# Reading a binding site on TnpV, swap by swap

A glutamate stands on a helix of TnpV, its negative charge set among leucines, an isoleucine and a valine, with a tyrosine-rich loop nearby. What should a binder offer such a mixed surface? Our target is this Bacillota protein, possibly just one domain of it, and our binder is a nanobody.

Target sequence: MKIKYHKVGDYYYPNLEINKDKVHLSKYGRMKLIFMKEYQKGLYFKLLSTNELNNYLQTIDVEASELYDQLLVDFKKKRNITGNMKEKNQMLWIQEMNNVEICIDELIKNEVIYA

Starting nanobody: QVQLVESGGGLVQAGGSLRLSCAASGIIFMTYRMGWYRQAPGKERELVAGIGLLGAITYYADSVKGRFTISRDNAKNTVYLQMNSLKPEDTAVYYCAASRTLDLSNAYWGQGTQVTVSS

Predicted starting complex, target first:
Amino acid sequence: MKIKYHKVGDYYYPNLEINKDKVHLSKYGRMKLIFMKEYQKGLYFKLLSTNELNNYLQTIDVEASELYDQLLVDFKKKRNITGNMKEKNQMLWIQEMNNVEICIDELIKNEVIYA
Amino acid sequence: QVQLVESGGGLVQAGGSLRLSCAASGIIFMTYRMGWYRQAPGKERELVAGIGLLGAITYYADSVKGRFTISRDNAKNTVYLQMNSLKPEDTAVYYCAASRTLDLSNAYWGQGTQVTVSS
Repeated sequence: MKIKYHKVGDYYYPNLEINKDKVHLSKYGRMKLIFMKEYQKGLYFKLLSTNELNNYLQTIDVEASELYDQLLVDFKKKRNITGNMKEKNQMLWIQEMNNVEICIDELIKNEVIYA
Repeated sequence: QVQLVESGGGLVQAGGSLRLSCAASGIIFMTYRMGWYRQAPGKERELVAGIGLLGAITYYADSVKGRFTISRDNAKNTVYLQMNSLKPEDTAVYYCAASRTLDLSNAYWGQGTQVTVSS
């Protein structure tokens, strides 16, 4: 999905096609909202008052979710986590997948959400 | 230490093309949004193009839409600006910027590369 930005004042906002009645946020979008309300109050209320908050959160959510999926592919290749491993040693496969998902989640939280 | 190193600038005739590159080191590249700014003498620095974490999100200033294309290669930690149909008003120092934020605030900056378009 290709998303273009537009500038409002000093900020850049995505040109997402969003139906306000059907806006849904995944885990990372909801985490960003919570973080903004507690630690980025100025930005939160500015975006709320200009009716840009949902577009902002959806952009973060899409970027974080796509990054998660790409990192999962990359980490599985790097650690050689395969379907053959799952067949031969299911417990090891589960442990490796859990470790990778925890690492990816922490990276996205620290580098993208809480940034 | 974070380093952004631009290359590909130079002198080109109007209507010509150039491709700028910016190699990044010292960051987790795929977690940074990238942008190209330019600054002509006596003018303010302006954002020319921006690109999101995986390249799905792009921005172009109106003055360059249809002529410039931003792209990124996360495997090479490099962002590109393909500049086609160049005009004398595109003459400027072009800067690579890297930021964690959507608005490109608190960006790391390269030292810039000169682009000169002659008529």

Every structure and outcome here comes from computer prediction of the interface, with no laboratory measurement. Residues are numbered sequentially along each chain, not by an antibody scheme. Swaps are always in the nanobody, mostly within its three binding loops, CDR1 to CDR3. Each trial is built on and compared with the current lead, initially the starting design.

## Trial 1: Met30Ser

Met30, in CDR1, rests against the target's Leu67 and Leu71. What happens when a small, polar serine takes its place?

Result: Predicted binding is much weaker, and the starting design stays. The model cannot place the variant reliably. Serine is probably too short and polar to cover those leucines.

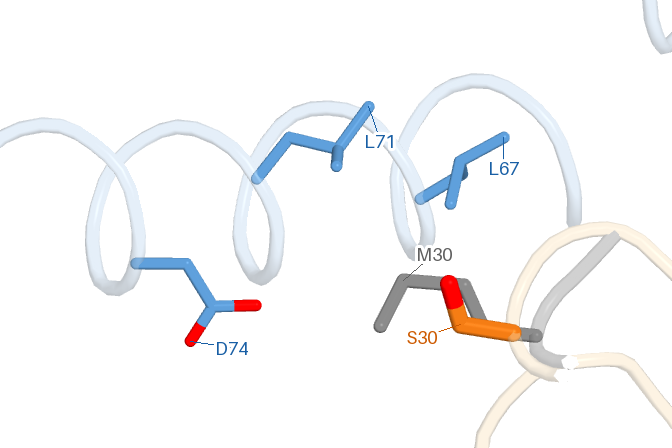
Met30Ser near target Leu67, Leu71 and Asp74, with the old side chain gray, the new one orange and the target's residues blue. In every panel, a dashed line is a polar contact in that particular model; the text follows the consensus of the predictions, so the two can differ.

## Trial 2: Ala56Thr

Ala56, in CDR2, forms a backbone-to-backbone hydrogen bond with target Ile3. How does a branched side chain with a hydroxyl fare here?

Result: The swap is predicted to boost binding, and becomes part of the current lead. Thr56 trades the Ile3 bond for packing and a hydrogen bond with target Glu66. In CDR3, Leu102 gains contact with target Pro14, and Ser105 with target Tyr11. The benefit may come from this wider settling as much as from the hydroxyl.

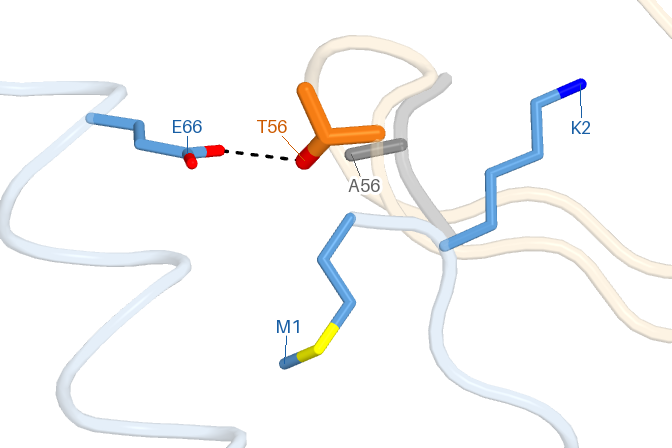
Ala56Thr with target Met1, Lys2 and Glu66.

## Trial 3: Arg100Ile

Arg100, in CDR3, forms a salt bridge with target Glu111, hydrogen-bonds to its backbone, and leans on it and target Ala115. What does an isoleucine do in that spot?

Result: The modelled interaction gets far weaker, with no trustworthy arrangement of the partners. Isoleucine has neither the charge nor the side-chain hydrogen-bond donors that Glu111 appears to need. Arginine stays.

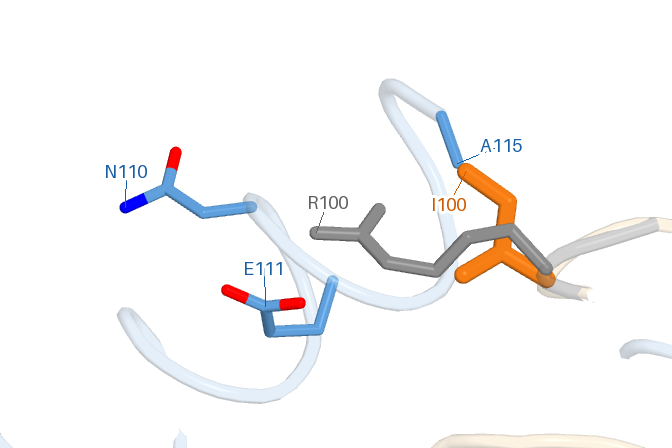
Arg100Ile with target Asn110, Glu111 and Ala115.

## Trial 4: Leu54Tyr

Leu54, in CDR2, lies against target Glu66 and Leu67. How does this stretch of helix receive an aromatic ring?

Result: The variant is expected to be a much weaker binder and is dropped. No dependable complex emerges, so we can only infer that a broad, rigid ring fits this spot poorly.

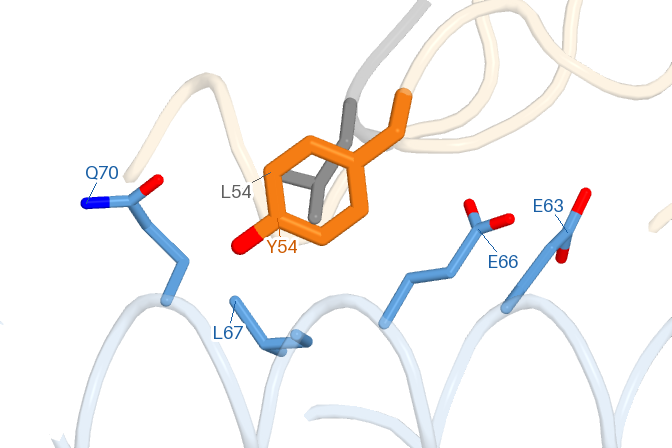
Leu54Tyr with target Glu63, Glu66, Leu67 and Gln70.

## Trial 5: Arg33Asn

Arg33, in CDR1, makes a salt bridge with target Glu63, the glutamate we began with. What follows when it becomes asparagine, polar but neutral?

Result: This is predicted to diminish binding sharply, and the model finds no convincing docking. Asparagine is shorter and uncharged, so it likely leaves Glu63 short of a partner. Arg33 is kept.

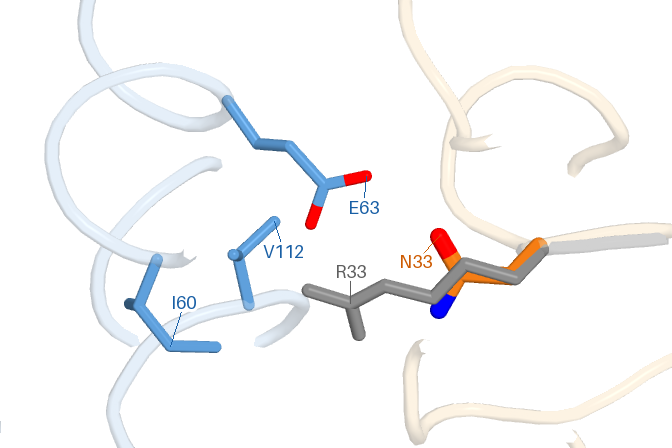
Arg33Asn with target Ile60, Glu63 and Val112, the two designs superposed.

## Trial 6: Leu102Gly

Leu102, in CDR3, nestles among target Pro14, Tyr56, Thr59 and Ile60. What is the effect of removing its side chain?

Result: Predicted binding is weaker, so leucine remains. The nanobody shifts, Gly102 only grazes target Tyr11 and Tyr12, and Ser105 lets go of Tyr11. Glycine presumably leaves a largely nonpolar hollow unfilled and may loosen the loop.

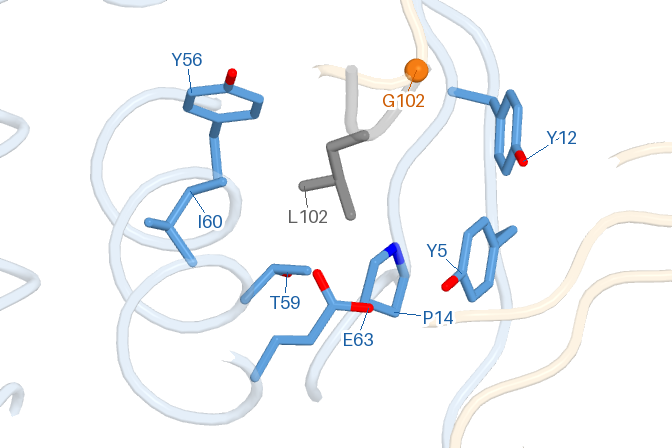
Leu102Gly with target Tyr5, Tyr12, Pro14, Tyr56, Thr59, Ile60 and Glu63.

## Trial 7: Leu53Val

Leu53, in CDR2, hydrogen-bonds through its backbone to target Glu63 and presses against both Glu63 and Val112. Valine is also hydrophobic, but one carbon smaller. How does it compare?

Result: The swap is predicted to be strongly deleterious and is discarded. The binding position becomes uncertain. Valine branches closer to the backbone and reaches less far, which suggests that shape matters here as well as hydrophobicity.

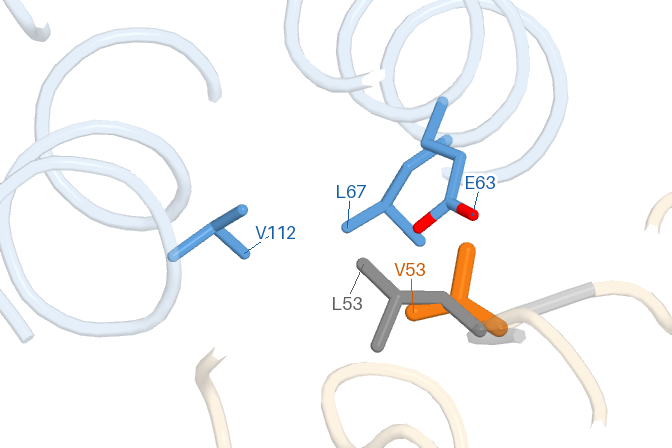
Leu53Val with target Glu63, Leu67 and Val112.

## Trial 8: Tyr59Pro

The nanobody's Tyr59, in CDR2, lies against target Tyr5 and Tyr12. What does proline make of this position?

Result: The modelled interaction gets weaker, and the current lead stands. Pro59 still meets both tyrosines, though Leu102 loses target Pro14. The local contacts do not explain the drop; proline's constrained backbone may be responsible.

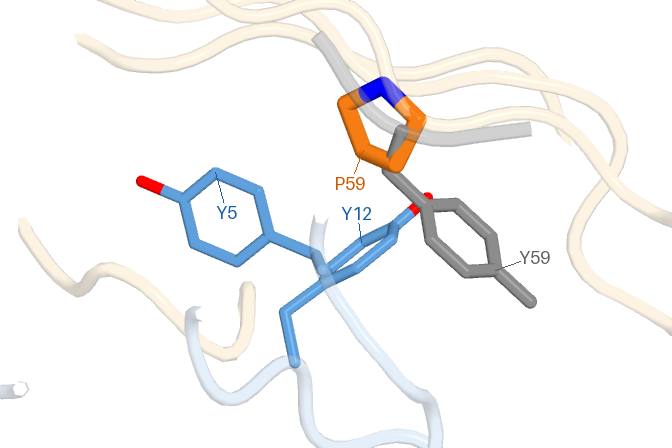
Tyr59Pro with target Tyr5 and Tyr12.

## Trial 9: Thr56Gln

Thr56 touches target Glu66 and hydrogen-bonds to it. What changes with a longer polar side chain?

Result: The swap is predicted to be roughly neutral, and threonine is retained. Gln56 rests on target Met1 instead. The bond to Glu66 therefore seems replaceable.

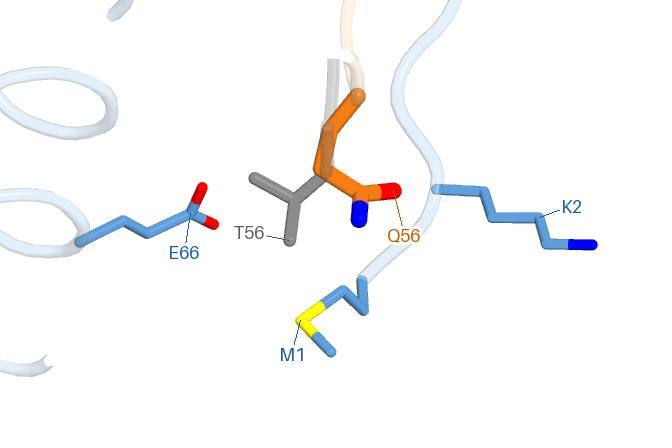
Thr56Gln with target Met1, Lys2 and Glu66.

## Trial 10: Leu54Met

Return to Leu54, sitting on target Glu66 and Leu67. How does an unbranched methionine do?

Result: Predicted binding is stronger, and this variant is now the current lead. Met54 keeps both neighbours and extends to target Gln70. The nanobody's Thr58 gains a backbone-to-backbone hydrogen bond with target Tyr5, while Ser105 leaves target Tyr11. A slender, flexible chain can probably follow the helix where tyrosine's ring could not.

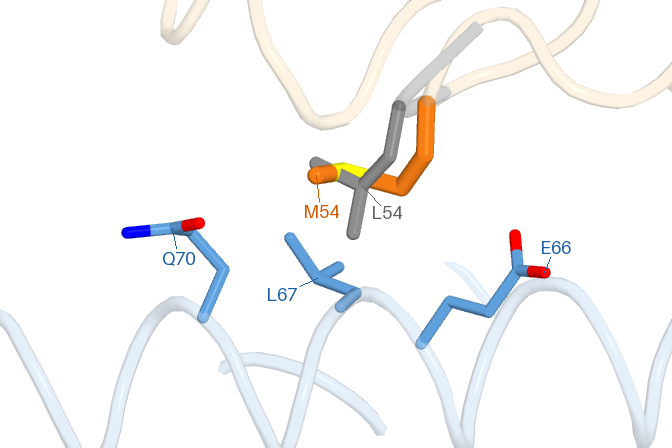
Leu54Met with target Glu66, Leu67 and Gln70.

## Trial 11: Leu53Asn

Leu53 contacts target Glu63 and Val112, with its backbone bonded to the glutamate. Asparagine has a similar outline but a polar tip. What difference does that make?

Result: We get what is expected to be a weaker binder, so leucine stays. Asn53 preserves the Glu63 contacts but loses Val112. Taken with the valine trial, this suggests a need for both leucine's shape and its nonpolar tip.

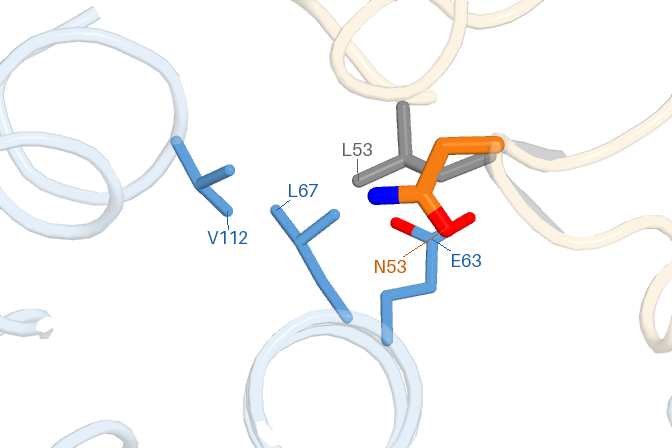
Leu53Asn with target Glu63, Leu67 and Val112.

## Trial 12: Arg33Leu/Ile57Leu/Tyr59Lys/Arg100Asn

Arg33 and Arg100 pair with target Glu63 and Glu111, respectively. In CDR2, Ile57 touches target Ile3, Tyr5 and Glu63, and Tyr59 touches target Tyr5 and Tyr12. What happens when all four change?

Result: Together the swaps are predicted to diminish binding, and none is kept. The nanobody docks differently: Leu33 meets target Thr59, Leu57 meets target Glu63 and Glu66, Asn100 hydrogen-bonds to target Glu52, and Lys59 has no lasting partner. Losing the salt bridges is a plausible cause, but no single swap can be blamed.

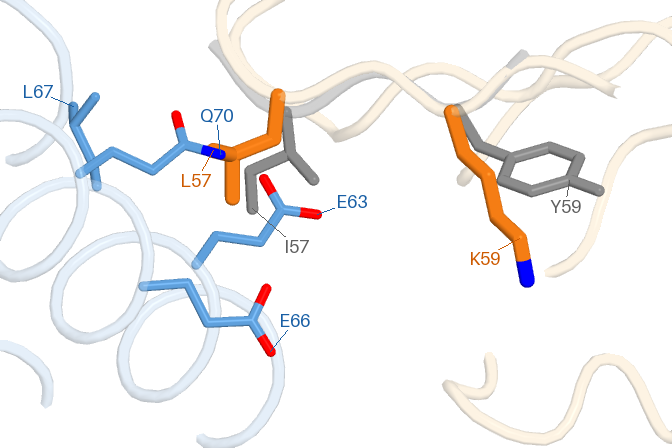
Ile57Leu/Tyr59Lys with target Glu63, Glu66, Leu67 and Gln70, the two designs superposed.

## Trial 13: Asp103Glu

Asp103, in CDR3, rests on target Tyr11. What comes of carrying the same charge one carbon farther out?

Result: Predicted binding is essentially unchanged, and the current lead keeps aspartate. Glu103 reaches target Leu43 and Tyr56, hydrogen-bonding to the latter. Meanwhile Ile57 loses target Glu63, and Thr58 loses its backbone bonds to target Ile3 and Tyr5. Gains and losses may cancel.

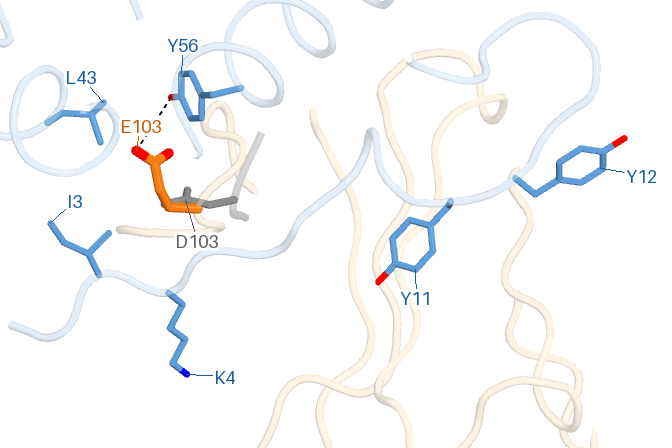
Asp103Glu with target Ile3, Lys4, Tyr11, Tyr12, Leu43 and Tyr56.

## Trial 14: Met30Ile/Thr31Tyr/Tyr59Ala/Leu104Phe

In CDR1, Met30 covers target Leu67 and Leu71, and Thr31 touches target Glu111. Tyr59 lies on target Tyr5 and Tyr12, while Leu104 in CDR3 has no regular partner. How does this redistribution of bulk play out?

Result: The modelled interaction gets stronger, and all four swaps enter the current lead. Ile30 holds Leu67, Tyr31 spans Leu67 and Glu111, Ala59 keeps Tyr5, and Phe104 remains unengaged. Ile57 gains target Val62, while Arg100 stops packing against Glu111. Tyrosine's wider coverage may help, but the credit belongs to the set.

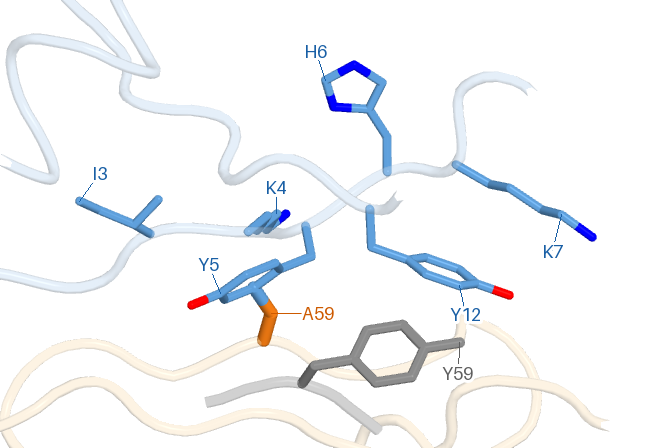
Tyr59Ala with target Ile3, Lys4, Tyr5, His6, Lys7 and Tyr12.

## Trial 15: Ser105Tyr

Ser105, in CDR3, now makes no consistent contact with the target. What does a large ring do from there?

Result: The variant is expected to bind about as well, and is not adopted. Tyr105 only brushes target Ile3. The nanobody shifts, separating its framework Leu47 from target Tyr12, Met54 from target Gln70, and Ala59 from target Tyr5. The ring seems to find little to grip; why those losses cost so little is unclear.

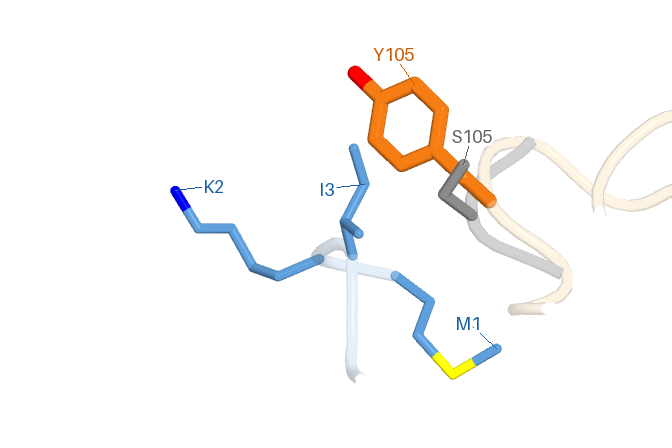
Ser105Tyr with target Met1, Lys2 and Ile3, the two designs superposed.

## Trial 16: Asp103Glu

Asp103 still rests on target Tyr11, but the current lead has acquired four swaps since trial 13. How does glutamate fare in this setting?

Result: Here it is predicted to be beneficial, and it joins the current lead. The nanobody shifts, and Glu103 keeps Tyr11 while reaching target Leu43 and hydrogen-bonding to target Tyr56. The extra length apparently pays when the surrounding interface can accommodate it, so a neutral swap can deserve a second look.

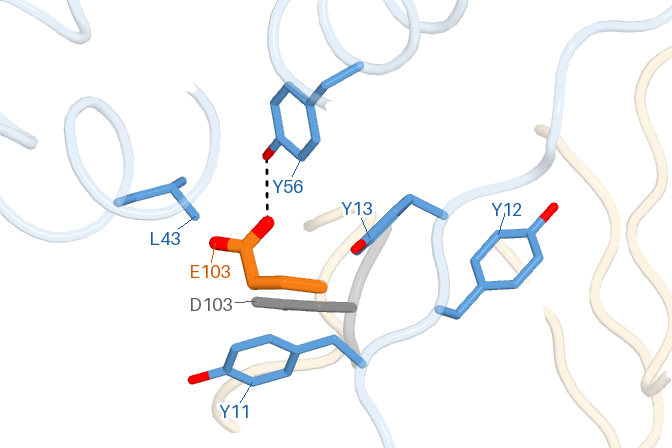
Asp103Glu with target Tyr11, Tyr12, Tyr13, Leu43 and Tyr56.

## Trial 17: Gly52Arg

Gly52, in CDR2, lies just within reach of target Tyr12 and Glu63. What happens if we put a positive side chain near that glutamate?

Result: Predicted binding is far weaker, with no credible placement of the nanobody, so glycine stays. There may be no room for arginine, or the loop may depend on glycine's backbone freedom.

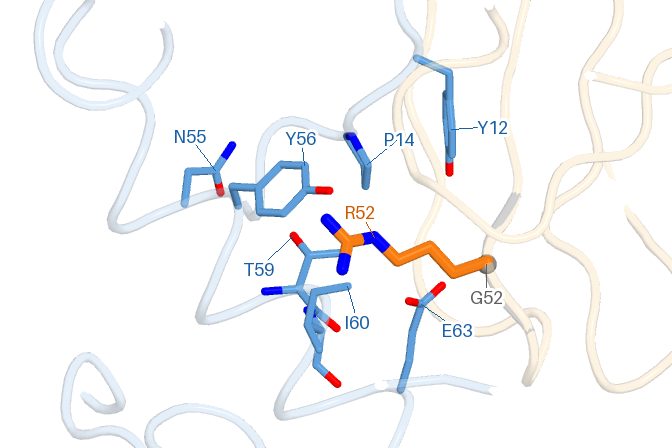
Gly52Arg with target Tyr12, Pro14, Asn55, Tyr56, Thr59, Ile60 and Glu63, the two designs superposed.

## Trial 18: Tyr31Ile/Met54Ser/Ala59Tyr/Phe104Leu

Tyr31 spans target Leu67 and Glu111, and Met54 runs along target Glu66, Leu67 and Gln70. Ala59 now meets target Tyr12 and Pro14, and Phe104 also rests on Tyr12. What do two new residues and two returns to the starting sequence add up to?

Result: The combination is predicted to diminish binding greatly and is set aside. The nanobody shifts. Ile31 keeps only Glu111, Ser54 only Glu66 (with a hydrogen bond), and Tyr59 only Tyr12, while Leu104 disengages. Glu103 also loses target Leu43 and its bond to target Tyr56. Reduced cover of Leu67 may contribute, though the effects cannot be separated.

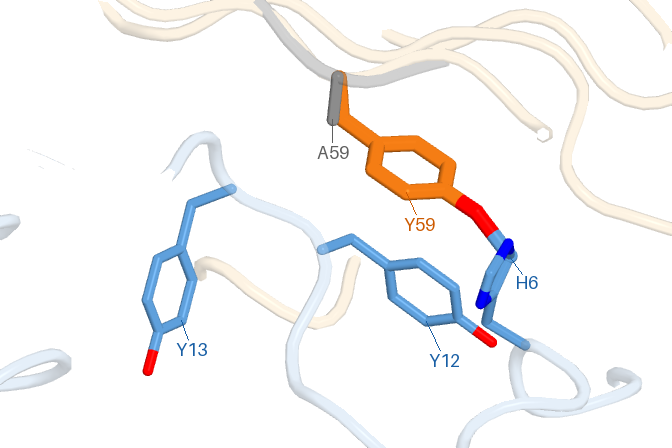
Ala59Tyr with target His6, Tyr12 and Tyr13, the two designs superposed.

## Trial 19: Leu53Pro

Leu53 still touches target Glu63 and Val112, with its backbone hydrogen-bonded to Glu63. How does a nonpolar ring serve here?

Result: The modelled interaction gets much weaker, and leucine is retained. Pro53 touches Glu63 but loses the hydrogen bond and Val112. As the nanobody shifts, Ile57 leaves target Thr59 and Glu103 leaves target Leu43. Proline lacks a backbone NH and has little reach, which probably accounts for both local losses.

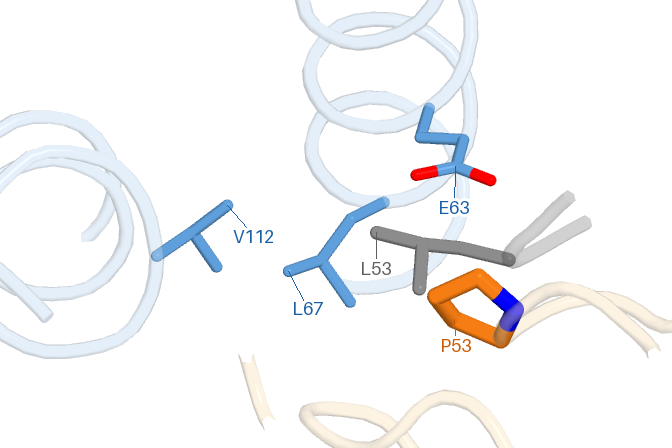
Leu53Pro with target Glu63, Leu67 and Val112.

## What this target wants

The best design overall comes from trial 16 and carries Met30Ile/Thr31Tyr/Leu54Met/Ala56Thr/Tyr59Ala/Asp103Glu/Leu104Phe. Its interface is modelled with confidence, and its predicted binding is far stronger than the starting design's.

Final nanobody: QVQLVESGGGLVQAGGSLRLSCAASGIIFIYYRMGWYRQAPGKERELVAGIGLMGTITAYADSVKGRFTISRDNAKNTVYLQMNSLKPEDTAVYYCAASRTLEFSNAYWGQGTQVTVSS

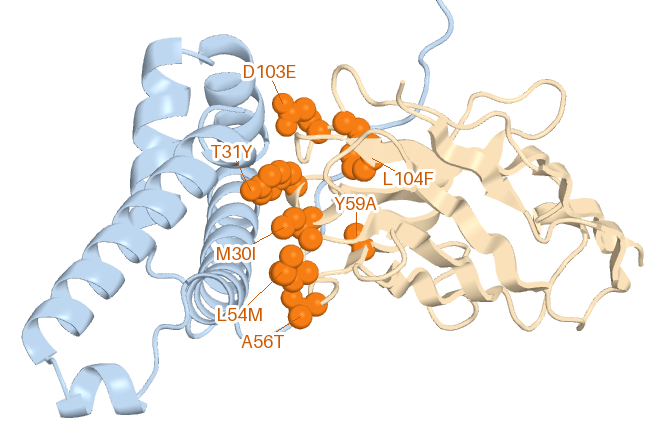
The whole final complex, with the target pale blue, the nanobody pale orange and the side chains that differ from the start as orange spheres.

The predictions favor arginines at binder positions 33 and 100, facing target Glu63 and Glu111. They favor leucine at 53, its backbone bonded to Glu63 and its tip on target Val112, with glycine just before it. Target Leu67 is best covered by nonpolar side chains: a hydrophobe at 30 and a flexible methionine at 54, joined in the final design by Tyr31.

In CDR3, they favor leucine at 102 against target Tyr56, Thr59 and Ile60, and, in a suitable setting, glutamate at 103 reaching Tyr56. The nanobody's Leu47, Ala59 and Phe104 gather around target Tyr12, though their individual worth is untested. Positions 56 and 105 appear more forgiving.

The predictions argue against removing either arginine, shrinking 30 or 102 to serine or glycine respectively, replacing Leu53, putting proline at 59, and forcing arginine into 52 or tyrosine into 54.